# Mutating a minibinder against an HMA domain protein

The target is a heavy-metal-associated (HMA) domain-containing protein from Pasteurellaceae, or possibly one domain of it.

Target sequence: MKKLLTALLLSLFTVFSVQAKDTPIKAEKQIVLKVNEMTCQLCAYLVNKELRNIDGVISTKASIKDRTVTVLENSKVTDEQLINAIHKLNYTAEVVK

The 90-residue minibinder starts as: SLKEKFKVALRRIIDRVEEGKKEGLPEKAAEDIEMMFINFLEENEDEPDPGGIYPVMILAIYKRIEDKLVKEKSFEAALRFIRDFLDDLN

Co-folded model of the target and the binder:
Amino acid sequence: MKKLLTALLLSLFTVFSVQAKDTPIKAEKQIVLKVNEMTCQLCAYLVNKELRNIDGVISTKASIKDRTVTVLENSKVTDEQLINAIHKLNYTAEVVK
Amino acid sequence: SLKEKFKVALRRIIDRVEEGKKEGLPEKAAEDIEMMFINFLEENEDEPDPGGIYPVMILAIYKRIEDKLVKEKSFEAALRFIRDFLDDLN
């Protein structure tokens, strides 16, 4: 009985390990973009969506107040890729240090 | 089709503007319309949209509606714009 309970607990532990595959990839860098046209909630929704479509982008956090979007990325995502994604909306983008 | 679904969404937006007119709440109506456009985009994200036309068009339309409701304080200007746009889709 004791050995059977131990085997069940180990089996449950391995199921949890499989779930860890959905864990986001660790960010390598953070970048901030200025998007002057991002003045509304719909605007921010679309900016976030276009950036999140880029392979290697982990998360985005838009600020309508500051008209900036903070991007966390885990690969060699280029500034050009980010700027081009925002250009699809006919918006402008520039990197803010 | 995405076009037919968009026409349905525009008719619902007309209803929301009419309701906002009865309420006397132009800014609330604009906020609700903004969310209605977000919902349309999210609900139809898998529908084909060659050239990515709908996001850009929706941004332009919403700005016109917001200006008329919030800046101009005119429900009638917003309704005329949306109805004219809907008519031009066909």
């Amino acid at each position: 009985m004791k050995k059977l309970l131990t085997a069940l607990l180990l089996s449950l532990f391995t199921v949890f390990s499989v779930q860890a595959k959905d864990t986001p990839i660790k960010a390598e860098k953070q970048i901030v973009l200025k998007v002057n046209e991002m003045t509304c909630q719909l605007c921010a929704y679309l900016v976030n969506k276009e950036l999140r479509n880029i392979d290697g982008v982990i998360s985005t956090k838009a600020s309508i107040k500051d008209r900036t979007v903070t991007v966390l990325e885990n690969s060699k995502v280029t500034d050009e890729q980010l700027i081009n994604a925002i250009h699809k909306l006919n918006y402008t983008a520039e990197v803010v240090k | 089709s995405l076009k037919e679904k968009f026409k349905v969404a525009l008719r619902r937006i007309i209803d929301r503007v009419e309701e906002g007119k009865k309420e006397g709440l132009p800014e609330k109506a604009a906020e609700d319309i903004e969310m209605m456009f977000i919902n349309f985009l999210e609900e139809n994200e898998d529908e084909p949209d060659p050239g990515g036309i709908y996001p850009v068009m929706i941004l332009a339309i919403y700005k016109r509606i917001e200006d008329k409701l919030v800046k101009e304080k005119s429900f009638e200007a917003a309704l005329r714009f949306i109805r004219d746009f809907l008519d031009d889709l066909n």

The site on the target comprises helical residues Q41, L42, C43, Y45, L46, K49, K88 and L89, along with loop residues C40, N90 and Y91. The binder faces it with helices 2 and 3. All structures and outcomes here are computed predictions, unverified by experiment. Each design is compared with the parent sequence, the best one found up to that point, and every mutation is in the binder.

1. Does I58->L, at a helix 3 residue resting against target L42, leave predicted affinity intact? No, it drops. The model cannot place this design reliably on the target. Leucine is about as large and hydrophobic as isoleucine, so the position of the side chain's branch probably matters.

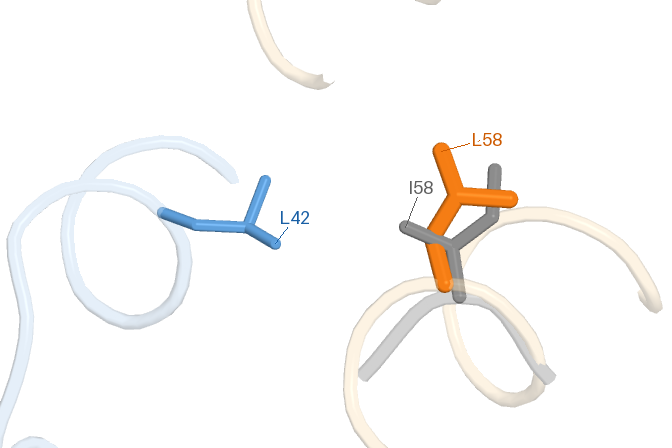
I58->L beside target L42, with the old side chain gray, the new one orange and the target blue. Each close-up shows one of several predicted models, with close polar atoms joined by dashes; the discussion ignores those that don't recur across predictions.

2. Binder I38 touches target Q41, L42 and Y45, while binder L59 sits among target L42, C43, L46, L89 and Y91. Is the effect of I38->L + L59->I on predicted affinity positive, negative, or null? Strongly negative, and no dependable complex emerges. Both mutations keep the chemistry and move a branch, suggesting that at least one position needs a particular shape.

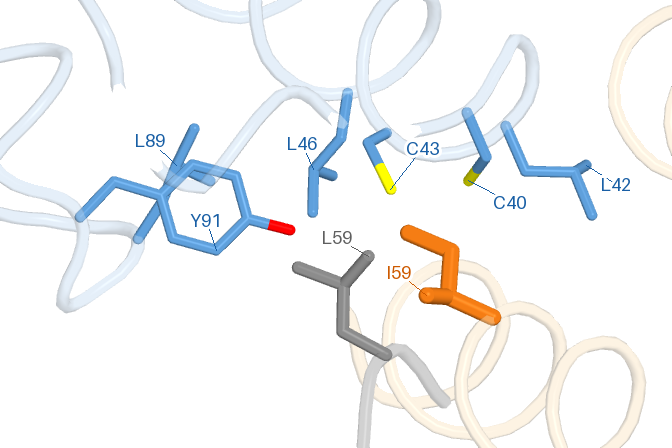
L59->I among target C40, L42, C43, L46, L89 and Y91.

3. Binder F37 leans on target L42, which also lines the pocket around binder L59. Is F37->D + L59->M predicted to bind more tightly than the parent sequence? No; modelled binding is weaker, and its geometry is uncertain. Replacing an aromatic ring with a charge beside a leucine may be costly, though the methionine could also contribute.

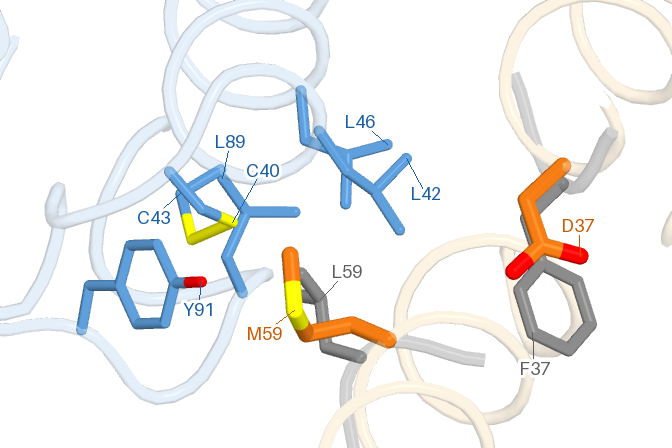
F37->D + L59->M with target C40, L42, C43, L46, L89 and Y91.

4. Binder E42 only grazes target Y45, whereas binder L59 occupies the pocket. Does E42->V + L59->I preserve computed affinity? No, it falls, and the new contacts are unresolved. Both replacements branch close to the backbone, which tends to suit helices poorly and may contribute here.

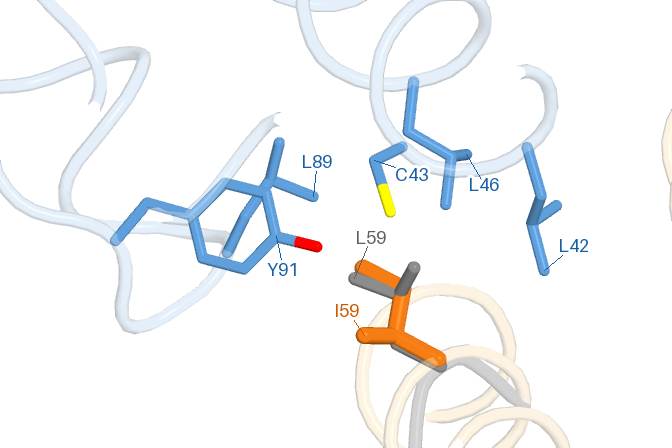
L59->I surrounded by target L42, C43, L46, L89 and Y91.

5. Binder E34 lies against target Q41 and L42 and hydrogen-bonds to their backbone; binder E42 brushes target Y45. What effect does E34->I + E42->S have on predicted affinity? A large negative one, with no convincing placement of the binder. An isoleucine side chain cannot form hydrogen bonds, a plausible cause, although the serine's part is unknown.

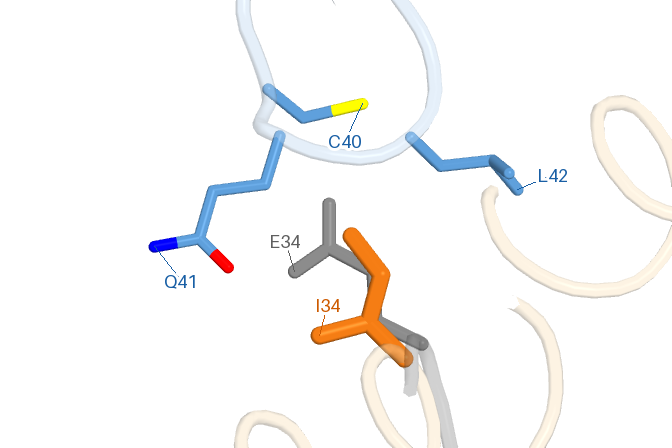
E34->I next to target C40, Q41 and L42.

6. Binder L41 contacts target Y45 and L46, and binder L59 shares the latter. Is L41->M + L59->R expected to bind more tightly than the parent sequence? No; predicted binding is much weaker. The bound arrangement is unclear, but a long, charged arginine probably fits badly in a mostly nonpolar pocket.

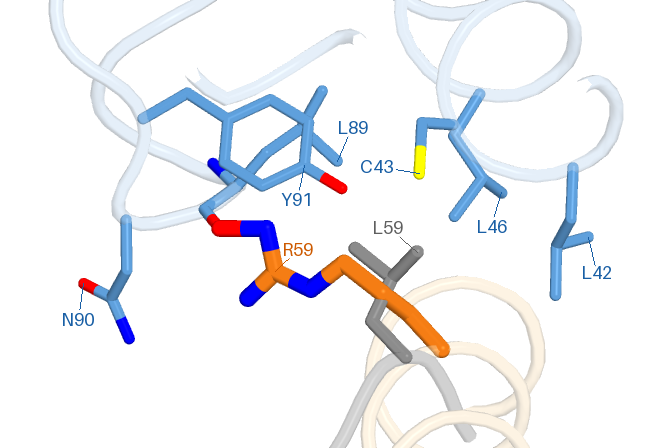
L59->R with target L42, C43, L46, L89, N90 and Y91.

7. Does L41->M + L59->M, replacing the same leucines around target L46, leave modelled affinity intact? No, it drops sharply, and the model settles on no trustworthy complex. Methionine is nonpolar but flexible and unbranched, so hydrophobicity alone seems insufficient at one or both positions.

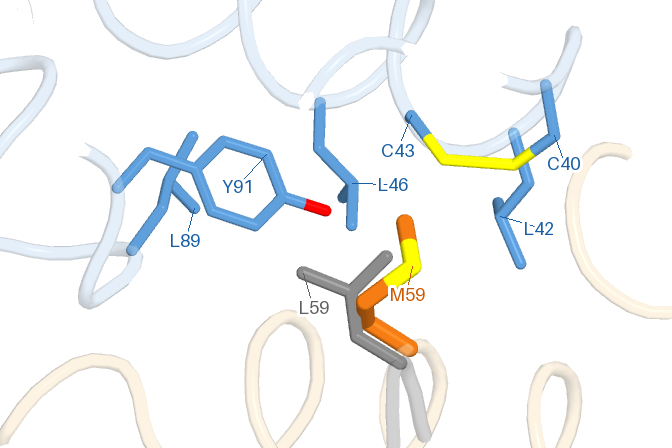
L59->M amid target C40, L42, C43, L46, L89 and Y91.

8. Binder P55 meets target L46, one helical turn from the binder's pocket residue L59. Is the predicted effect of P55->I + L59->V on affinity positive, negative, or null? Strongly negative. No contacts can be assigned with confidence. Valine may underfill the pocket, while isoleucine may disturb the fit that proline provides.

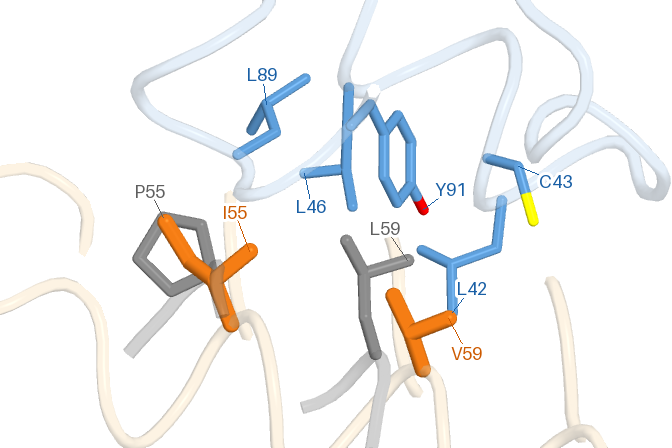
P55->I + L59->V facing target L42, C43, L46, L89 and Y91.

9. Binder I38 spans target Q41, L42 and Y45, and binder P55 touches target L46. Does I38->V + P55->Y bind more tightly than the parent sequence in the model? No; computed binding is far weaker, leaving the binder's position in doubt. Valine could open a gap, and the bulky tyrosine could crowd its surroundings.

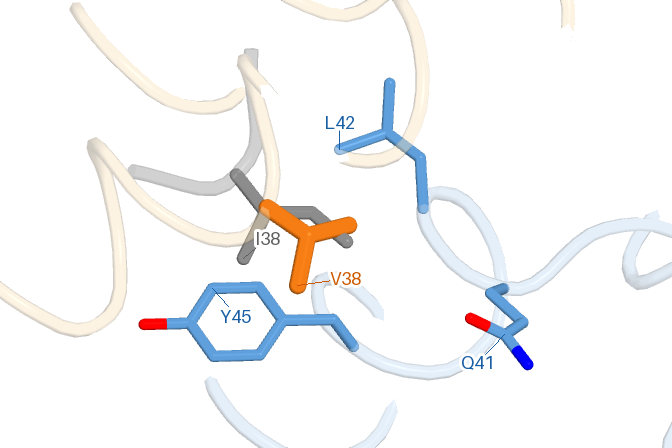
I38->V against target Q41, L42 and Y45.

10. Binder E45, in a loop, forms a salt bridge with target K49, while binder L59 fills the pocket. Does predicted affinity survive E45->D + L59->E? No, it declines. Binder D45 keeps the bridge. Binder E59 touches target L46 and Y91 and hydrogen-bonds to the latter, but gives up target L42, C43 and L89. Binder L41 and P55 also lose target L46. The new hydrogen bond apparently cannot repay the lost packing.

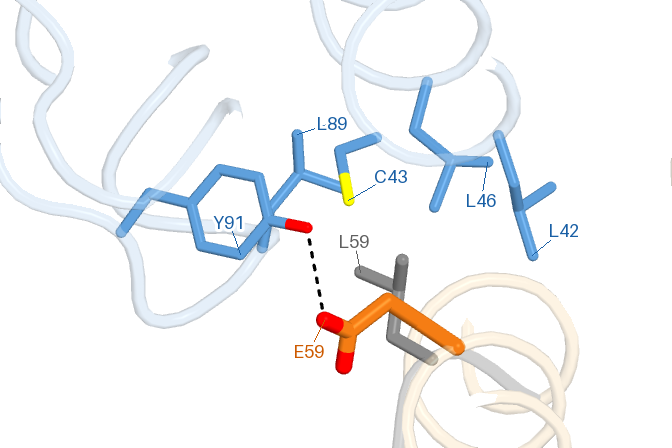
L59->E among target L42, C43, L46, L89 and Y91.

11. Is the effect of P55->V alone, at a contact with target L46, positive, negative, or null for computed affinity? Strongly negative, with no reliable docking. Proline's ring constrains the backbone, so this parent sequence may depend on that local geometry, which valine cannot reproduce despite its similar size.

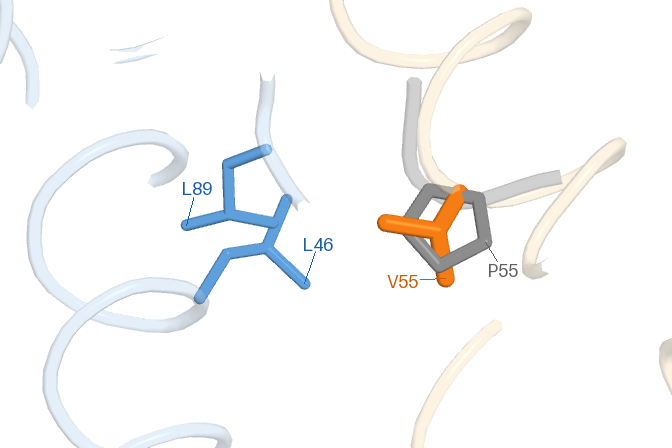
P55->V near target L46 and L89.

12. Binder F37 and Y62 both press against target L42. Is F37->L + Y62->E predicted to bind more tightly than the parent sequence? No; it is expected to bind more weakly. Binder L37 makes no consistent contact, while binder E62 still reaches target L42. Reduced aromatic cover for that leucine is a likely reason, though neither mutation is isolated.

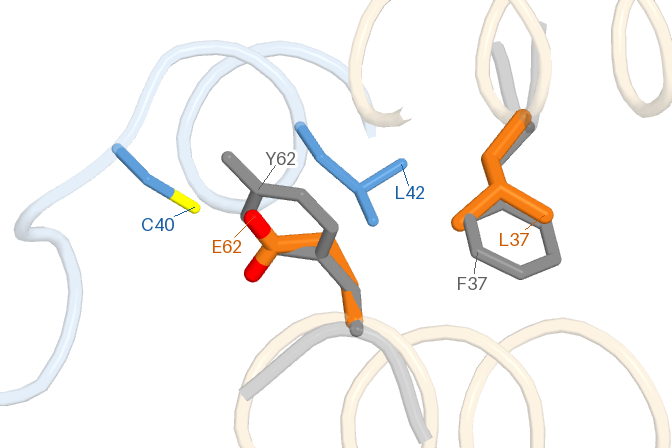
F37->L + Y62->E beside target C40 and L42.

13. Binder I38 rests on target Q41, L42 and Y45, and binder V56 on target L89. Does I38->L + V56->T leave predicted affinity intact? No, it decreases, and the interface is poorly defined. Altered branching at binder position 38, or threonine's hydroxyl beside a nonpolar partner, could be responsible.

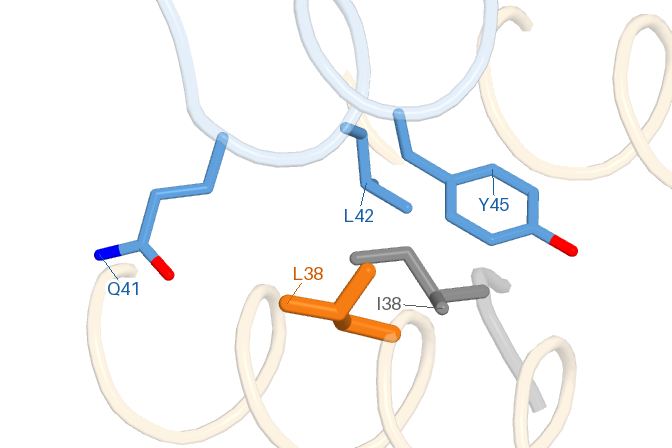
I38->L alongside target Q41, L42 and Y45.

14. Binder M35 makes only glancing contact with target Q41. Is the modelled effect of M35->I on affinity positive, negative, or null? Essentially null, so the parent sequence stays. Binder I35 has no persistent target contact, suggesting that this position contributes little to the interface.

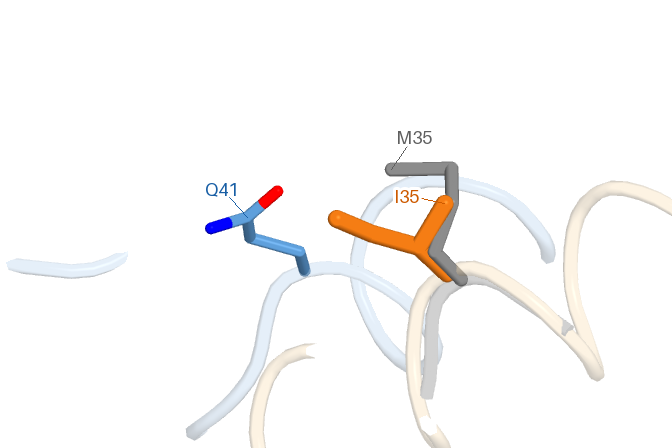
M35->I near target Q41.

15. Binder E34 hydrogen-bonds to the backbone of target Q41 and L42, and binder L59 sits in the pocket. Is E34->L + L59->F expected to bind more tightly than the parent sequence? No; predicted binding is much weaker, with no credible bound structure. Leucine's side chain cannot supply those hydrogen bonds, and phenylalanine may overfill the pocket.

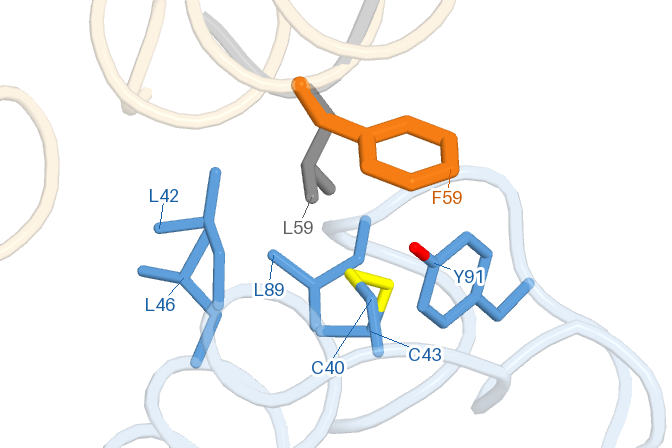
L59->F laid onto the parent sequence's pose, with target C40, L42, C43, L46, L89 and Y91.

16. Does L41->F, at the helix 2 residue touching target Y45 and L46, leave predicted affinity intact? It actually increases greatly. Binder F41 retains both partners and also reaches target L42. The broad, rigid ring probably covers this hydrophobic patch more fully than leucine does. This design becomes the parent sequence.

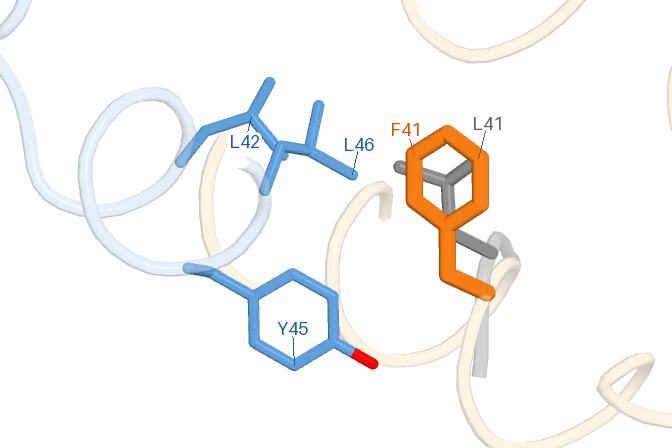
L41->F against target L42, Y45 and L46.

17. Binder E34 both packs against and hydrogen-bonds to target Q41 and L42, while binder P55 touches target L46. Is the effect of E34->S + P55->Q on predicted affinity positive, negative, or null? About null, and neither mutation is kept. Binder S34 retains only a hydrogen bond to the backbone of target L42. Binder Q55 contacts target L46 and L89 and hydrogen-bonds to target E50. Gains may offset losses, and proline is evidently replaceable in this setting, perhaps helped by binder F41.

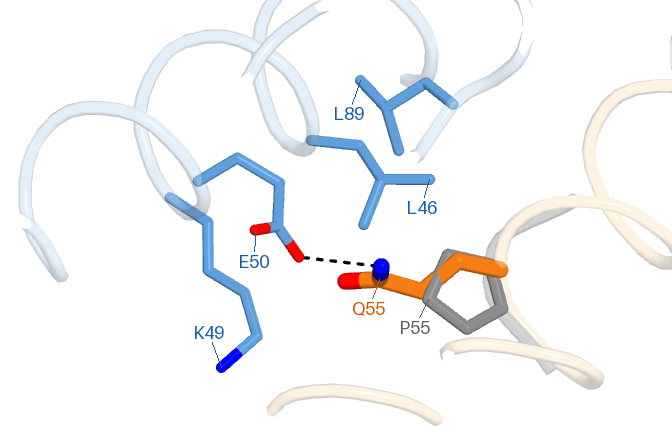
P55->Q with target L46, K49, E50 and L89.

18. Binder E34 engages target Q41 and L42, whereas binder K71, on helix 3, has no lasting target contact. Is E34->D + K71->E predicted to bind more tightly than the parent sequence? Yes, much more tightly, and both mutations are carried forward. Binder D34 keeps the same packing and backbone hydrogen bonds, and binder E71 gains no steady partner, so the contacts do not explain the gain. The shorter aspartate may sacrifice less flexibility on binding, or the charge reversal may act indirectly.

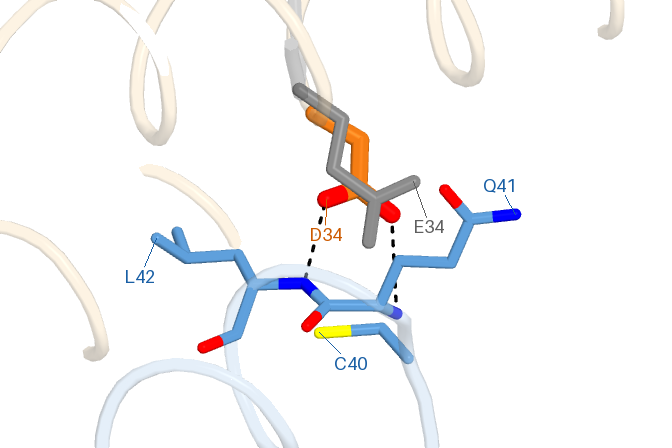
E34->D beside target C40, Q41 and L42.

The best design overall carries E34->D + L41->F + K71->E: SLKEKFKVALRRIIDRVEEGKKEGLPEKAAEDIDMMFINFFEENEDEPDPGGIYPVMILAIYKRIEDKLVEEKSFEAALRFIRDFLDDLN

Its interface is modelled with confidence, and it is predicted to bind far better than the starting design.

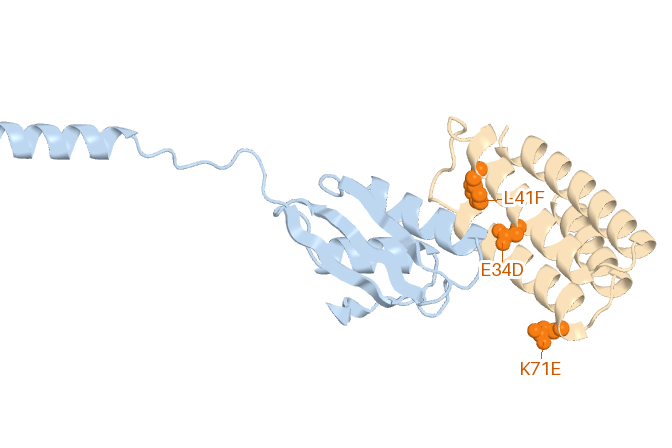
The final complex, with the target pale blue, the binder pale orange and the side chains from E34->D + L41->F + K71->E as orange spheres.

The predictions favor closely fitted hydrophobic cover for target L42, Y45 and L46. On binder helix 2, this comes from F37, I38 and F41, with the clearest evidence for the aromatic ring at position 41. On binder helix 3, L59 fills the pocket of target L42, C43, L46, L89 and Y91. Around it, binder P55 meets target L46, binder V56 meets target L89, and binder Y62 covers target C40 and L42.

At binder position 34, the predictions favor a side chain that can hydrogen-bond to the target backbone, with aspartate faring best, though only tried alongside K71->E. Binder E42 lies against target Y45 in the final complex, while the starting salt bridge to target K49 no longer appears and may be dispensable.

The predictions disfavor replacing binder L59, putting nonpolar residues at position 34, reshaping I38, or removing the aromatic rings of F37 and Y62, although all of that evidence comes from paired mutations. I58->L and P55->V are each unfavorable alone in the starting design, suggesting that this target selects for side-chain shape as well as hydrophobicity.